# Design review of a nanobody against a Solirubrobacter acetyltransferase

The target was an acetyltransferase (GNAT) family protein from Solirubrobacter.

Target sequence: MFNQLTRRKEIPVTHSTLRIRQARHSDAAALERLAALDSSRMPHGDVLLAEVGDELWAALSLDDGHAVADPLRPSADAVLLLGQRGRQLRRRARRGAHARLRFA

Starting nanobody (VHH), numbered sequentially along the chain: EVQLVESGGGVVQPGRSLRLSCAASGFSISKYVMHWVRQAPGKGLEWIGNINSDGKKYYNPSLKSLVTISRDDSTNTLYLQMNSLRAEDTAIYYCARKEKNLPELDYWGKGTLVTVSS

Predicted structure:
């Protein structure tokens, strides 16, 4: 039996092109597919995405912390980083981070 | 010992249907998310679909009208029904189990080959 994913811990995203960004309406189909891959409901509300290259590996709802990840990719680190970023953004939102963007 | 064994593959003509089986041992399939995945010659893995512990199913949208996943908890067997087979459905078909605590598939079968050829 062979499977790139079961071998893939030795090719982690070490010099990662991992990008974390906020989901837009155009991401809805990709999010639906990701949730299905993870046998889970769609994350809703404000959603962060973790992408490696042009592939969506994980997503996190900033509203309730619900996360979904692609089990066919080595997504554990992406989920961890999404959690860290989500906590950072929620702290900024509670402190009025949006006001800084409007001072210009 | 966790083991997954796929069967039911073979050579079939285009337009026909085929049902694959995945016999599981060492765990209860009713307690895990179980997946079907395939790999066509020269291509990467393609996700087909899954079934979770409460029986809810999700499918790759490009295959949804052609495949049905089911399971029989009394025989601990997962099934993949495939209809209207085409040459592009030629692939090795795997069943796999989702790890409960990590976003990974931890056990895979050896696969069963389906060849769709006239």
């Amino acid at each position: 039996m062979f499977n790139q994913l079961t071998r893939r811990k030795e090719i982690p995203v070490t010099h990662s092109t991992l990008r974390i960004r906020q989901a837009r309406h155009s991401d809805a189909a990709a999010l639906e597919r990701l949730a299905a891959l993870d046998s889970s409901r769609m994350p809703h509300g404000d959603v962060l995405l973790a992408e490696v290259g042009d592939e969506l590996w994980a997503a996190l709802s900033l509203d309730d912390g619900h996360a979904v990840a692609d089990p066919l990719r080595p997504s554990a680190d992406a989920v961890l980083l999404l959690g860290q970023r989500g906590r950072q953004l929620r702290r900024r939102a509670r402190r009025g981070a949006h006001a800084r963007l409007r001072f210009a | 010992e966790v083991q997954l064994v796929e069967s039911g593959g073979g050579v079939v003509q285009p337009g026909r249907s085929l049902r694959l089986s995945c016999a599981a041992s060492g765990f209860s399939i009713s307690k895990y998310v179980m997946h079907w995945v395939r790999q066509a010659p020269g291509k990467g893995l393609e996700w087909i679909g899954n079934i979770n512990s409460d029986g809810k199913k999700y499918y790759n949208p490009s295959l949804k009208s052609l495949v049905t996943i089911s399971r029989d908890d009394s025989t601990n067997t997962l099934y993949l029904q495939m209809n209207s087979l085409r040459a592009e459905d030629t692939a090795i078909y795997y069943c796999a189990r989702k790890e409960k605590n990590l976003p990974e598939l931890d056990y895979w079968g050896k696969g069963t080959l389906v060849t769709v050829s006239s």

All structures and binding calls here were predicted, and none was measured.

## The CDR loops against target S39 and A69 to A76

Round 1 combined V33I, N52T and E104D in the binder, and predicted binding was much weakened relative to the starting design, which remained the incumbent. Binder V33 in CDR1 had rested on target S39, which N52 in CDR2 only grazed, while E104 in CDR3 had brushed target P71 and A76. The variant could not be placed reliably on the target, and no single swap could be blamed.

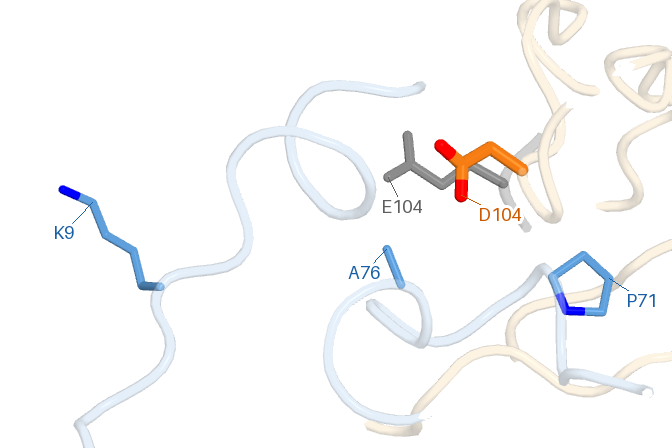
E104D with target K9, P71 and A76, showing the old side chain in gray, the new one in orange and target residues in blue. The close-ups each come from a single predicted structure, whose polar contacts are dashed; only those that persist from model to model count as bonds in the text.

In round 2, P103S in CDR3 seemed to diminish predicted affinity. The proline had lain against target A69, S75 and A76. Serine kept only A69 and made a hydrogen bond to target D38. The binder shifted, and although its N52 gained a hydrogen bond to target S39, its N50 lost one to the backbone of L37. The new polar contacts apparently did not repay the lost packing.

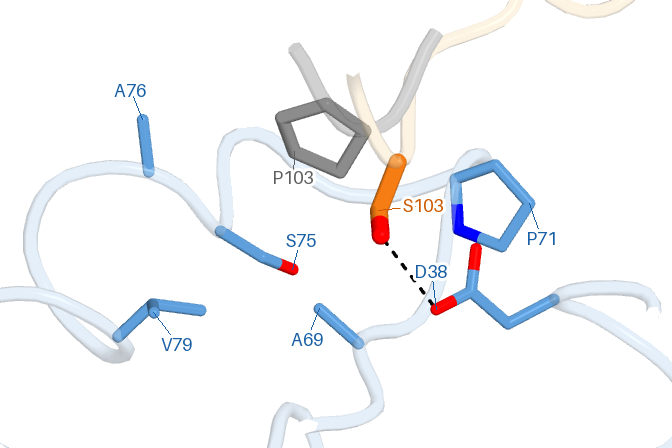
P103S with target D38, A69, P71, S75, A76 and V79.

Assuming the binder acquired L105D in CDR3, as in round 3, the complex was expected to be far less stable. Leucine had sat against target P71 and L72, and with aspartate no dependable pose emerged. A carboxylate is costly to strip of water, and these two nonpolar side chains probably offered it nothing in return.

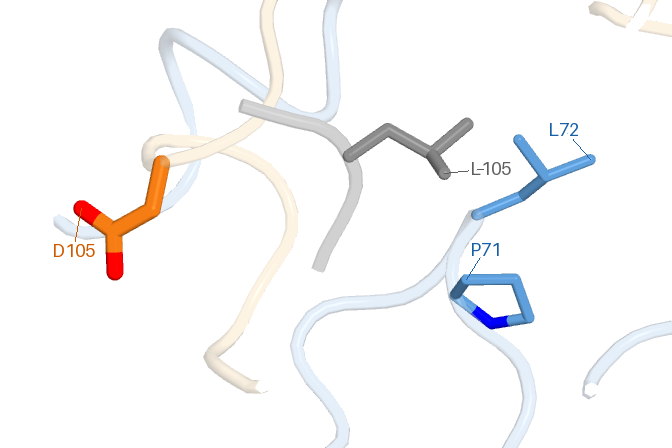
L105D laid onto the earlier design's pose, with target P71 and L72.

Against the incumbent, round 4's CDR3 swaps L102V, P103V and E104Q were predicted to leave binding about unchanged. Position 102 had no steady target contact before or after. V103 retained target S75 and A76 but lost A69, while Q104 settled against R73 and P74. Gains and losses may have offset each other, and the set was not carried forward.

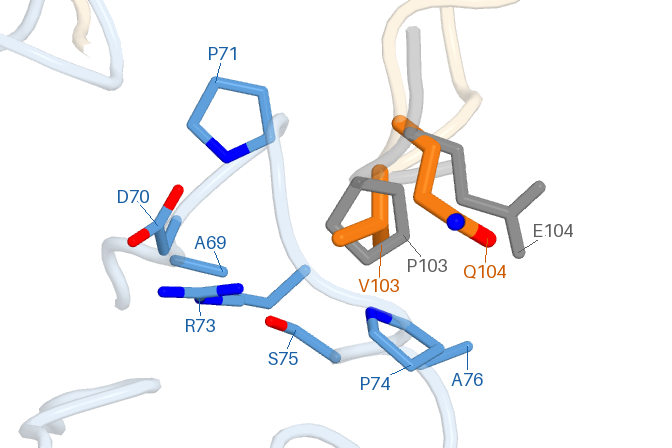
P103V and E104Q with target A69, D70, P71 and R73 to A76.

## CDR2 and target A36 to S40

After Y58E in round 5, the binder was modelled as holding the target far more loosely than the incumbent did. The CDR2 tyrosine had covered target A36, S39 and S40, where a helix gave way to a loop. Glutamate replaced a broad ring with a flexible, charged chain, presumably a poor cover for that surface, and the variant had no trustworthy placement.

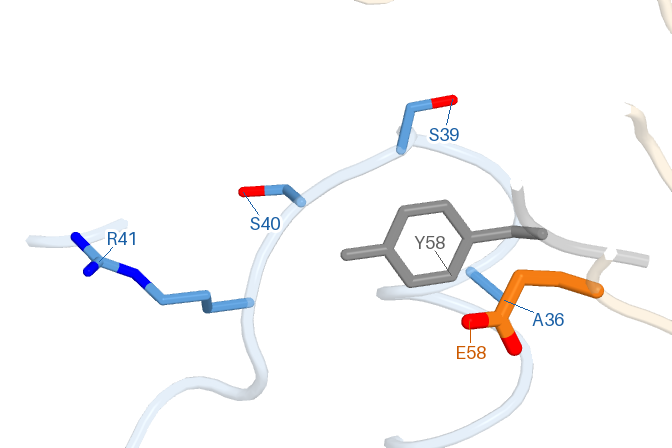
Y58E with target A36, S39, S40 and R41.

Round 6 tried Y58F, and the computed binding call was essentially unchanged. Phenylalanine still lay on target A36 and S39, though no longer on S40. Since the two residues differ only by a hydroxyl, the ring appeared to do most of the work. The incumbent kept its tyrosine.

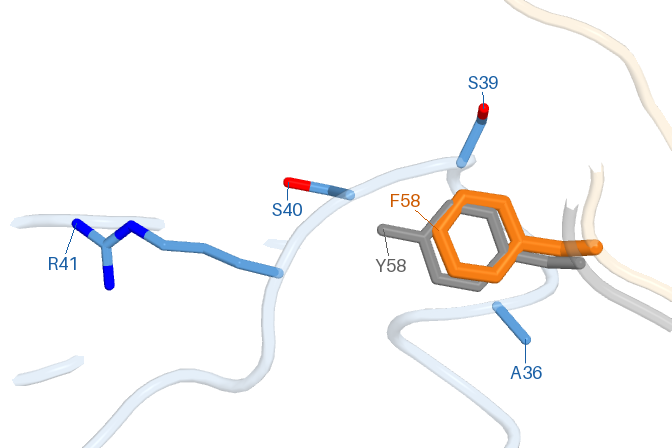
Y58F with target A36, S39, S40 and R41.

Together, N52S, Y58I and E104G in round 7 seemed to diminish predicted affinity sharply. Binder N52 and E104 had made only glancing contacts, whereas Y58 had spread across target A36, S39 and S40. Loss of the ring was thus a plausible cause, but the swaps were not separated and gave no reliable structure to inspect.

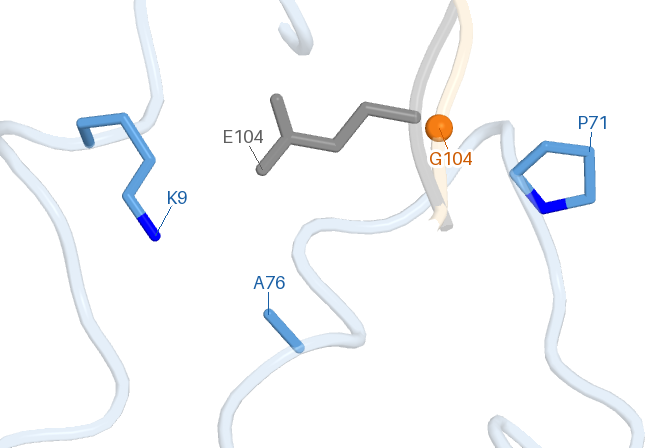
E104G laid onto the earlier design's pose, with target K9, P71 and A76.

With N50I in round 8, the complex was expected to be much less stable. This CDR2 asparagine had formed hydrogen bonds to the backbone of target A36 and L37, and had both bonded to and leaned on S39. Isoleucine is similar in size, but its side chain cannot form hydrogen bonds, which likely explained why no convincing pose was found.

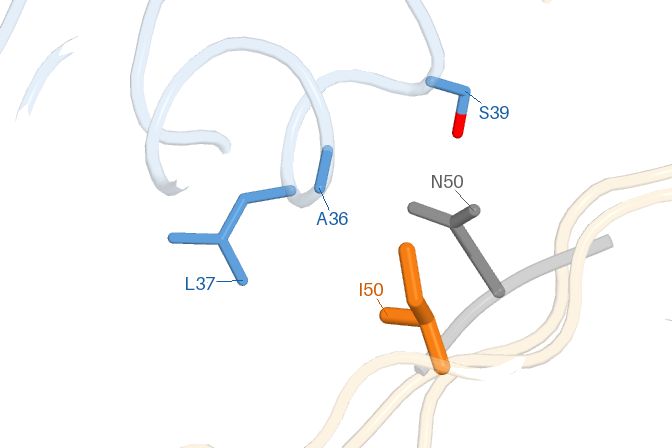
N50I with target A36, L37 and S39.

Round 9 combined N50G, Y58I and P103L, which were predicted to make a far poorer binder than the incumbent. The swaps removed the amide bonded to target A36, L37 and S39, took away the neighbouring ring, and put a larger side chain where proline had met A69, S75 and A76. The pose was uncertain, and the damage could not be apportioned.

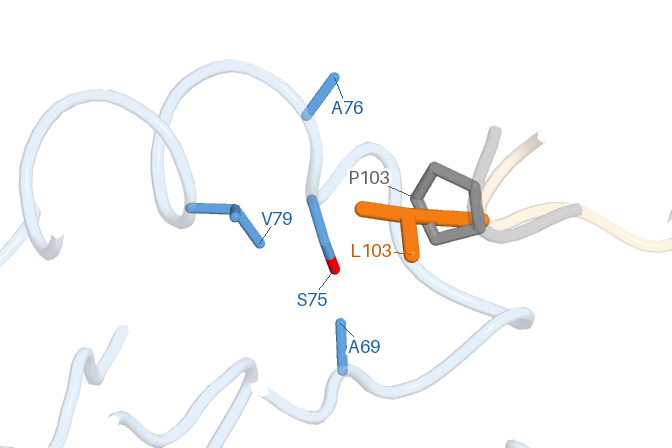
P103L with target A69, S75, A76 and V79.

## Target P71, L72 and the nearby helices

After L105V in round 10, the binder was predicted to hold the target more tightly than the starting design did. Leucine had touched target P71 and L72. Valine gave up L72 but stayed on P71 and gained a backbone-to-backbone hydrogen bond with it, while binder P103 reached target V79. The shorter side chain may have let CDR3 sit closer. This variant became the incumbent.

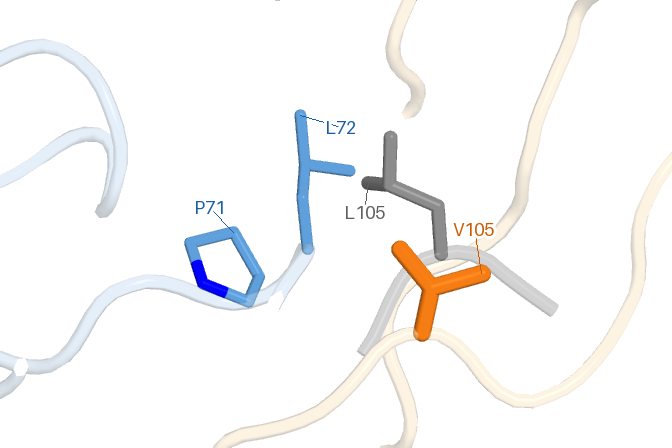
L105V with target P71 and L72.

Round 11 added N50D, and predicted binding was greatly weakened relative to the new incumbent. Asparagine had bonded to the backbone of target A36 and L37, whereas aspartate made a hydrogen bond only to S39. An amide can donate hydrogen bonds to backbone carbonyls and a charged carboxylate cannot, so the site seemed to need a donor, with similar shape and polarity being insufficient.

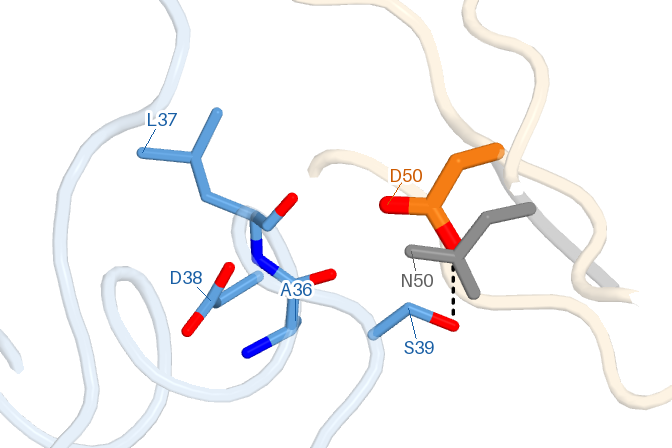
N50D with target A36, L37, D38 and S39.

In round 12, P103M seemed to cut predicted affinity severely. In the incumbent, proline had fitted against target A76 and V79. Methionine kept only V79 and the binder moved, bringing its K98 onto target P71 while its N50 lost its packing on S39. The long side chain was probably hard to accommodate against this helix.

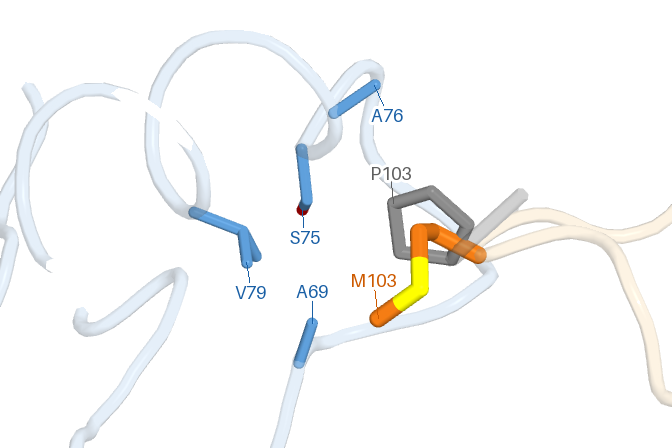
P103M with target A69, S75, A76 and V79.

Assuming the binder took on H35L in CDR1, as in round 13, the complex was expected to be less stable. Histidine had skimmed target L37 and P71, and leucine skimmed P71 and L72. The larger changes lay elsewhere: binder W47, N50 and P103 lost their packing on target L72, S39 and V79, respectively. Gains that included a salt bridge from binder K98 to target D38 did not compensate, suggesting that H35 helped position its neighbours.

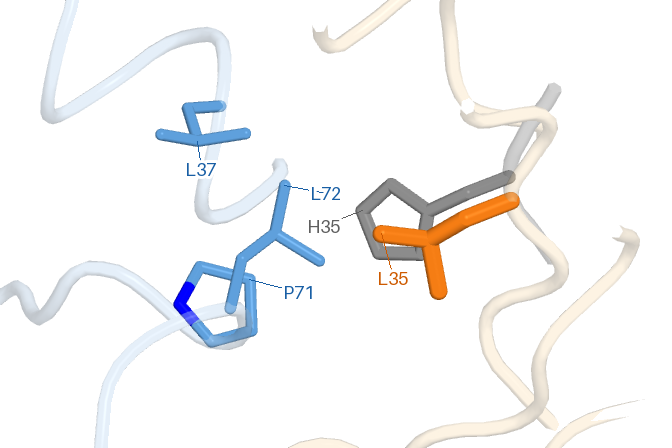
H35L with target L37, P71 and L72.

Against the incumbent, P103V alone in round 14 was predicted to make a better binder. Valine preserved the contacts with target A76 and V79 and added S75, while binder P61 met target R33 and binder K98 met P71. A compact, branched side chain appeared to suit the helix. The same swap had brought no net gain in round 4, but positions 102, 104 and 105 had all differed then. P103V joined L105V in the incumbent.

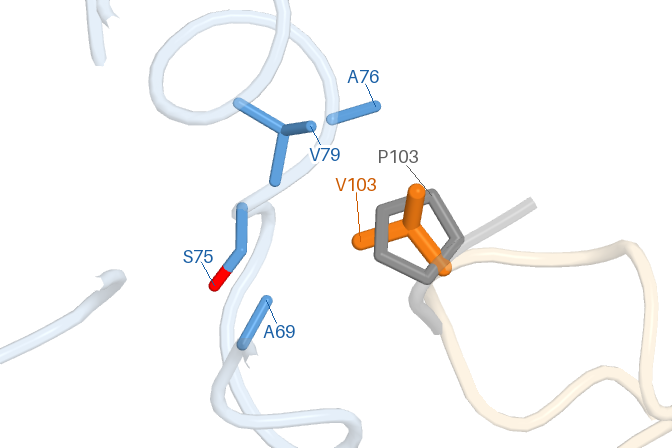
P103V with target A69, S75, A76 and V79.

## The rim and centre of the CDR2 and CDR3 contacts

After S53T and K56R in CDR2 and Y107R in CDR3, the round 15 binder was modelled as gripping the target more tightly than the incumbent did. Positions 53 and 107 had no lasting target contact in either form, and R56 only just reached target S39. Binder N50 gained a hydrogen bond to S39 and N52 gained one to its backbone, while V33 left S39 and P61 left target R33. The benefit may have been indirect, and the contacts did not reveal which swap mattered. All three were carried forward.

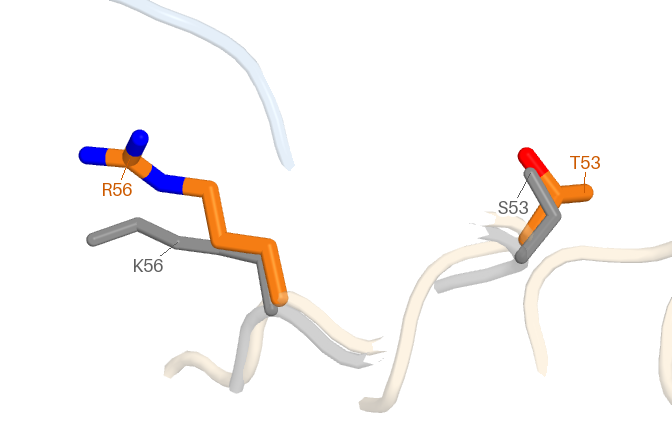
K56R and S53T, with no target residue near enough to be drawn.

Round 16 introduced V105D, and the computed binding call was much weakened. Valine had provided both packing and a backbone hydrogen bond at target P71, and the aspartate variant found no settled pose. As in round 3, the likely trouble was a charge placed against a nonpolar patch.

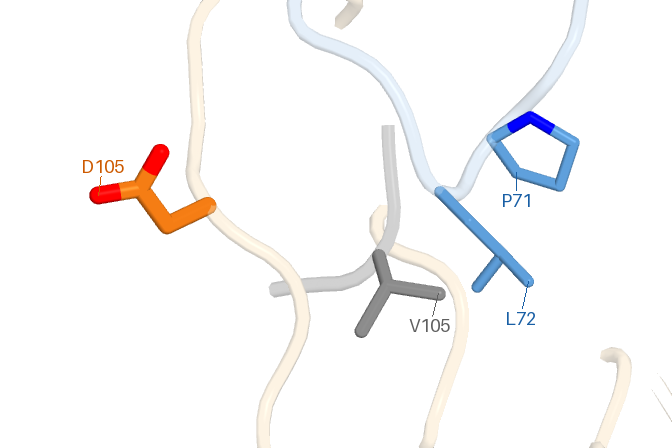
V105D laid onto the earlier design's pose, with target P71 and L72.

In round 17, N52K, E99D and E104Q seemed to lower predicted affinity steeply. By then binder N52 was hydrogen-bonded to target S39 and its backbone, and binder E104 lay on R73 and P74 while bonding to the backbone of S75 and A76. Binder E99 had no steady contact. The variant could not be positioned with confidence. E104Q had been tolerated in round 4, which cast suspicion on the long, charged lysine, but the role of E104 had since grown and no swap was isolated.

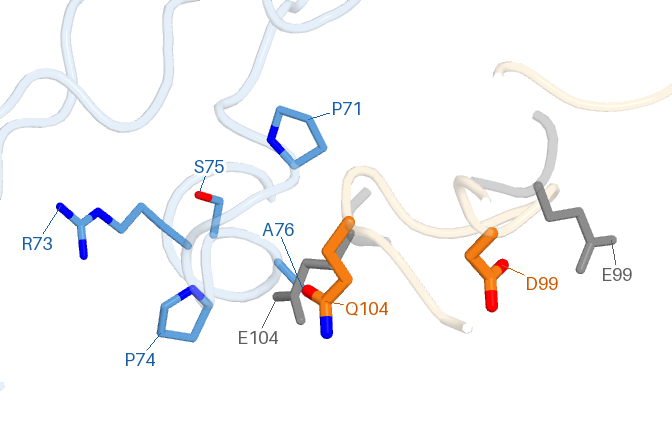
E104Q and E99D laid onto the earlier design's pose, with target P71 and R73 to A76.

With Y58T in round 18, the complex was expected to be far less stable. Tyrosine had spanned target A36 and S39. In a shifted pose, threonine touched only A36 and made a hydrogen bond to its backbone. That bond was apparently a poor exchange for the aromatic surface, and the incumbent stood.

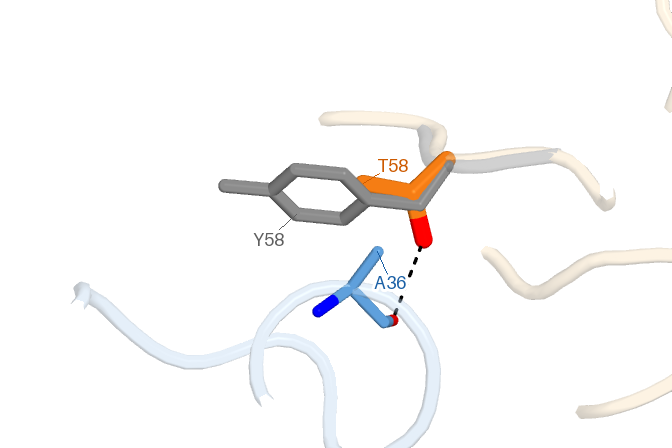
Y58T with target A36, the old binder laid onto the new pose.

## The interface as a whole

The best design was the round 15 variant, carrying S53T, K56R, P103V, L105V and Y107R. It was predicted to bind far better than the start, and its interface was modelled with confidence.

Final sequence: EVQLVESGGGVVQPGRSLRLSCAASGFSISKYVMHWVRQAPGKGLEWIGNINTDGRKYYNPSLKSLVTISRDDSTNTLYLQMNSLRAEDTAIYYCARKEKNLVEVDRWGKGTLVTVSS

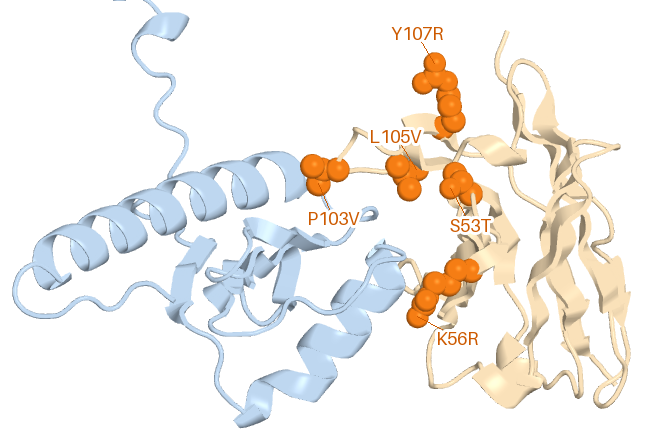
The whole final complex, with the target in pale blue, the binder in pale orange and side chains that differ from the start as orange spheres.

At target A36 to S39, the predictions favored neutral hydrogen-bonding groups beside an aromatic ring. Binder position 50 did best with asparagine, and both isoleucine and aspartate fared far worse. N52 added bonds to S39, though it was never varied alone. Position 58 accepted tyrosine or phenylalanine, but not glutamate or threonine.

At target P71 to V79, the predictions favored compact nonpolar side chains, with valine the best tried at binder positions 103 and 105. Between them, E104 bonded to the backbone at the start of the target helix. Binder framework residues V37, W47 and W108 gathered around target L72, with W47 also reaching A36 and L37, but none of them was varied.

The predictions also favored keeping binder H35, and supported T53, R56 and R107 only as a set. They argued against aspartate at 105, against serine or the long methionine at 103, and against giving up packing at 58 or 103 for a new hydrogen bond.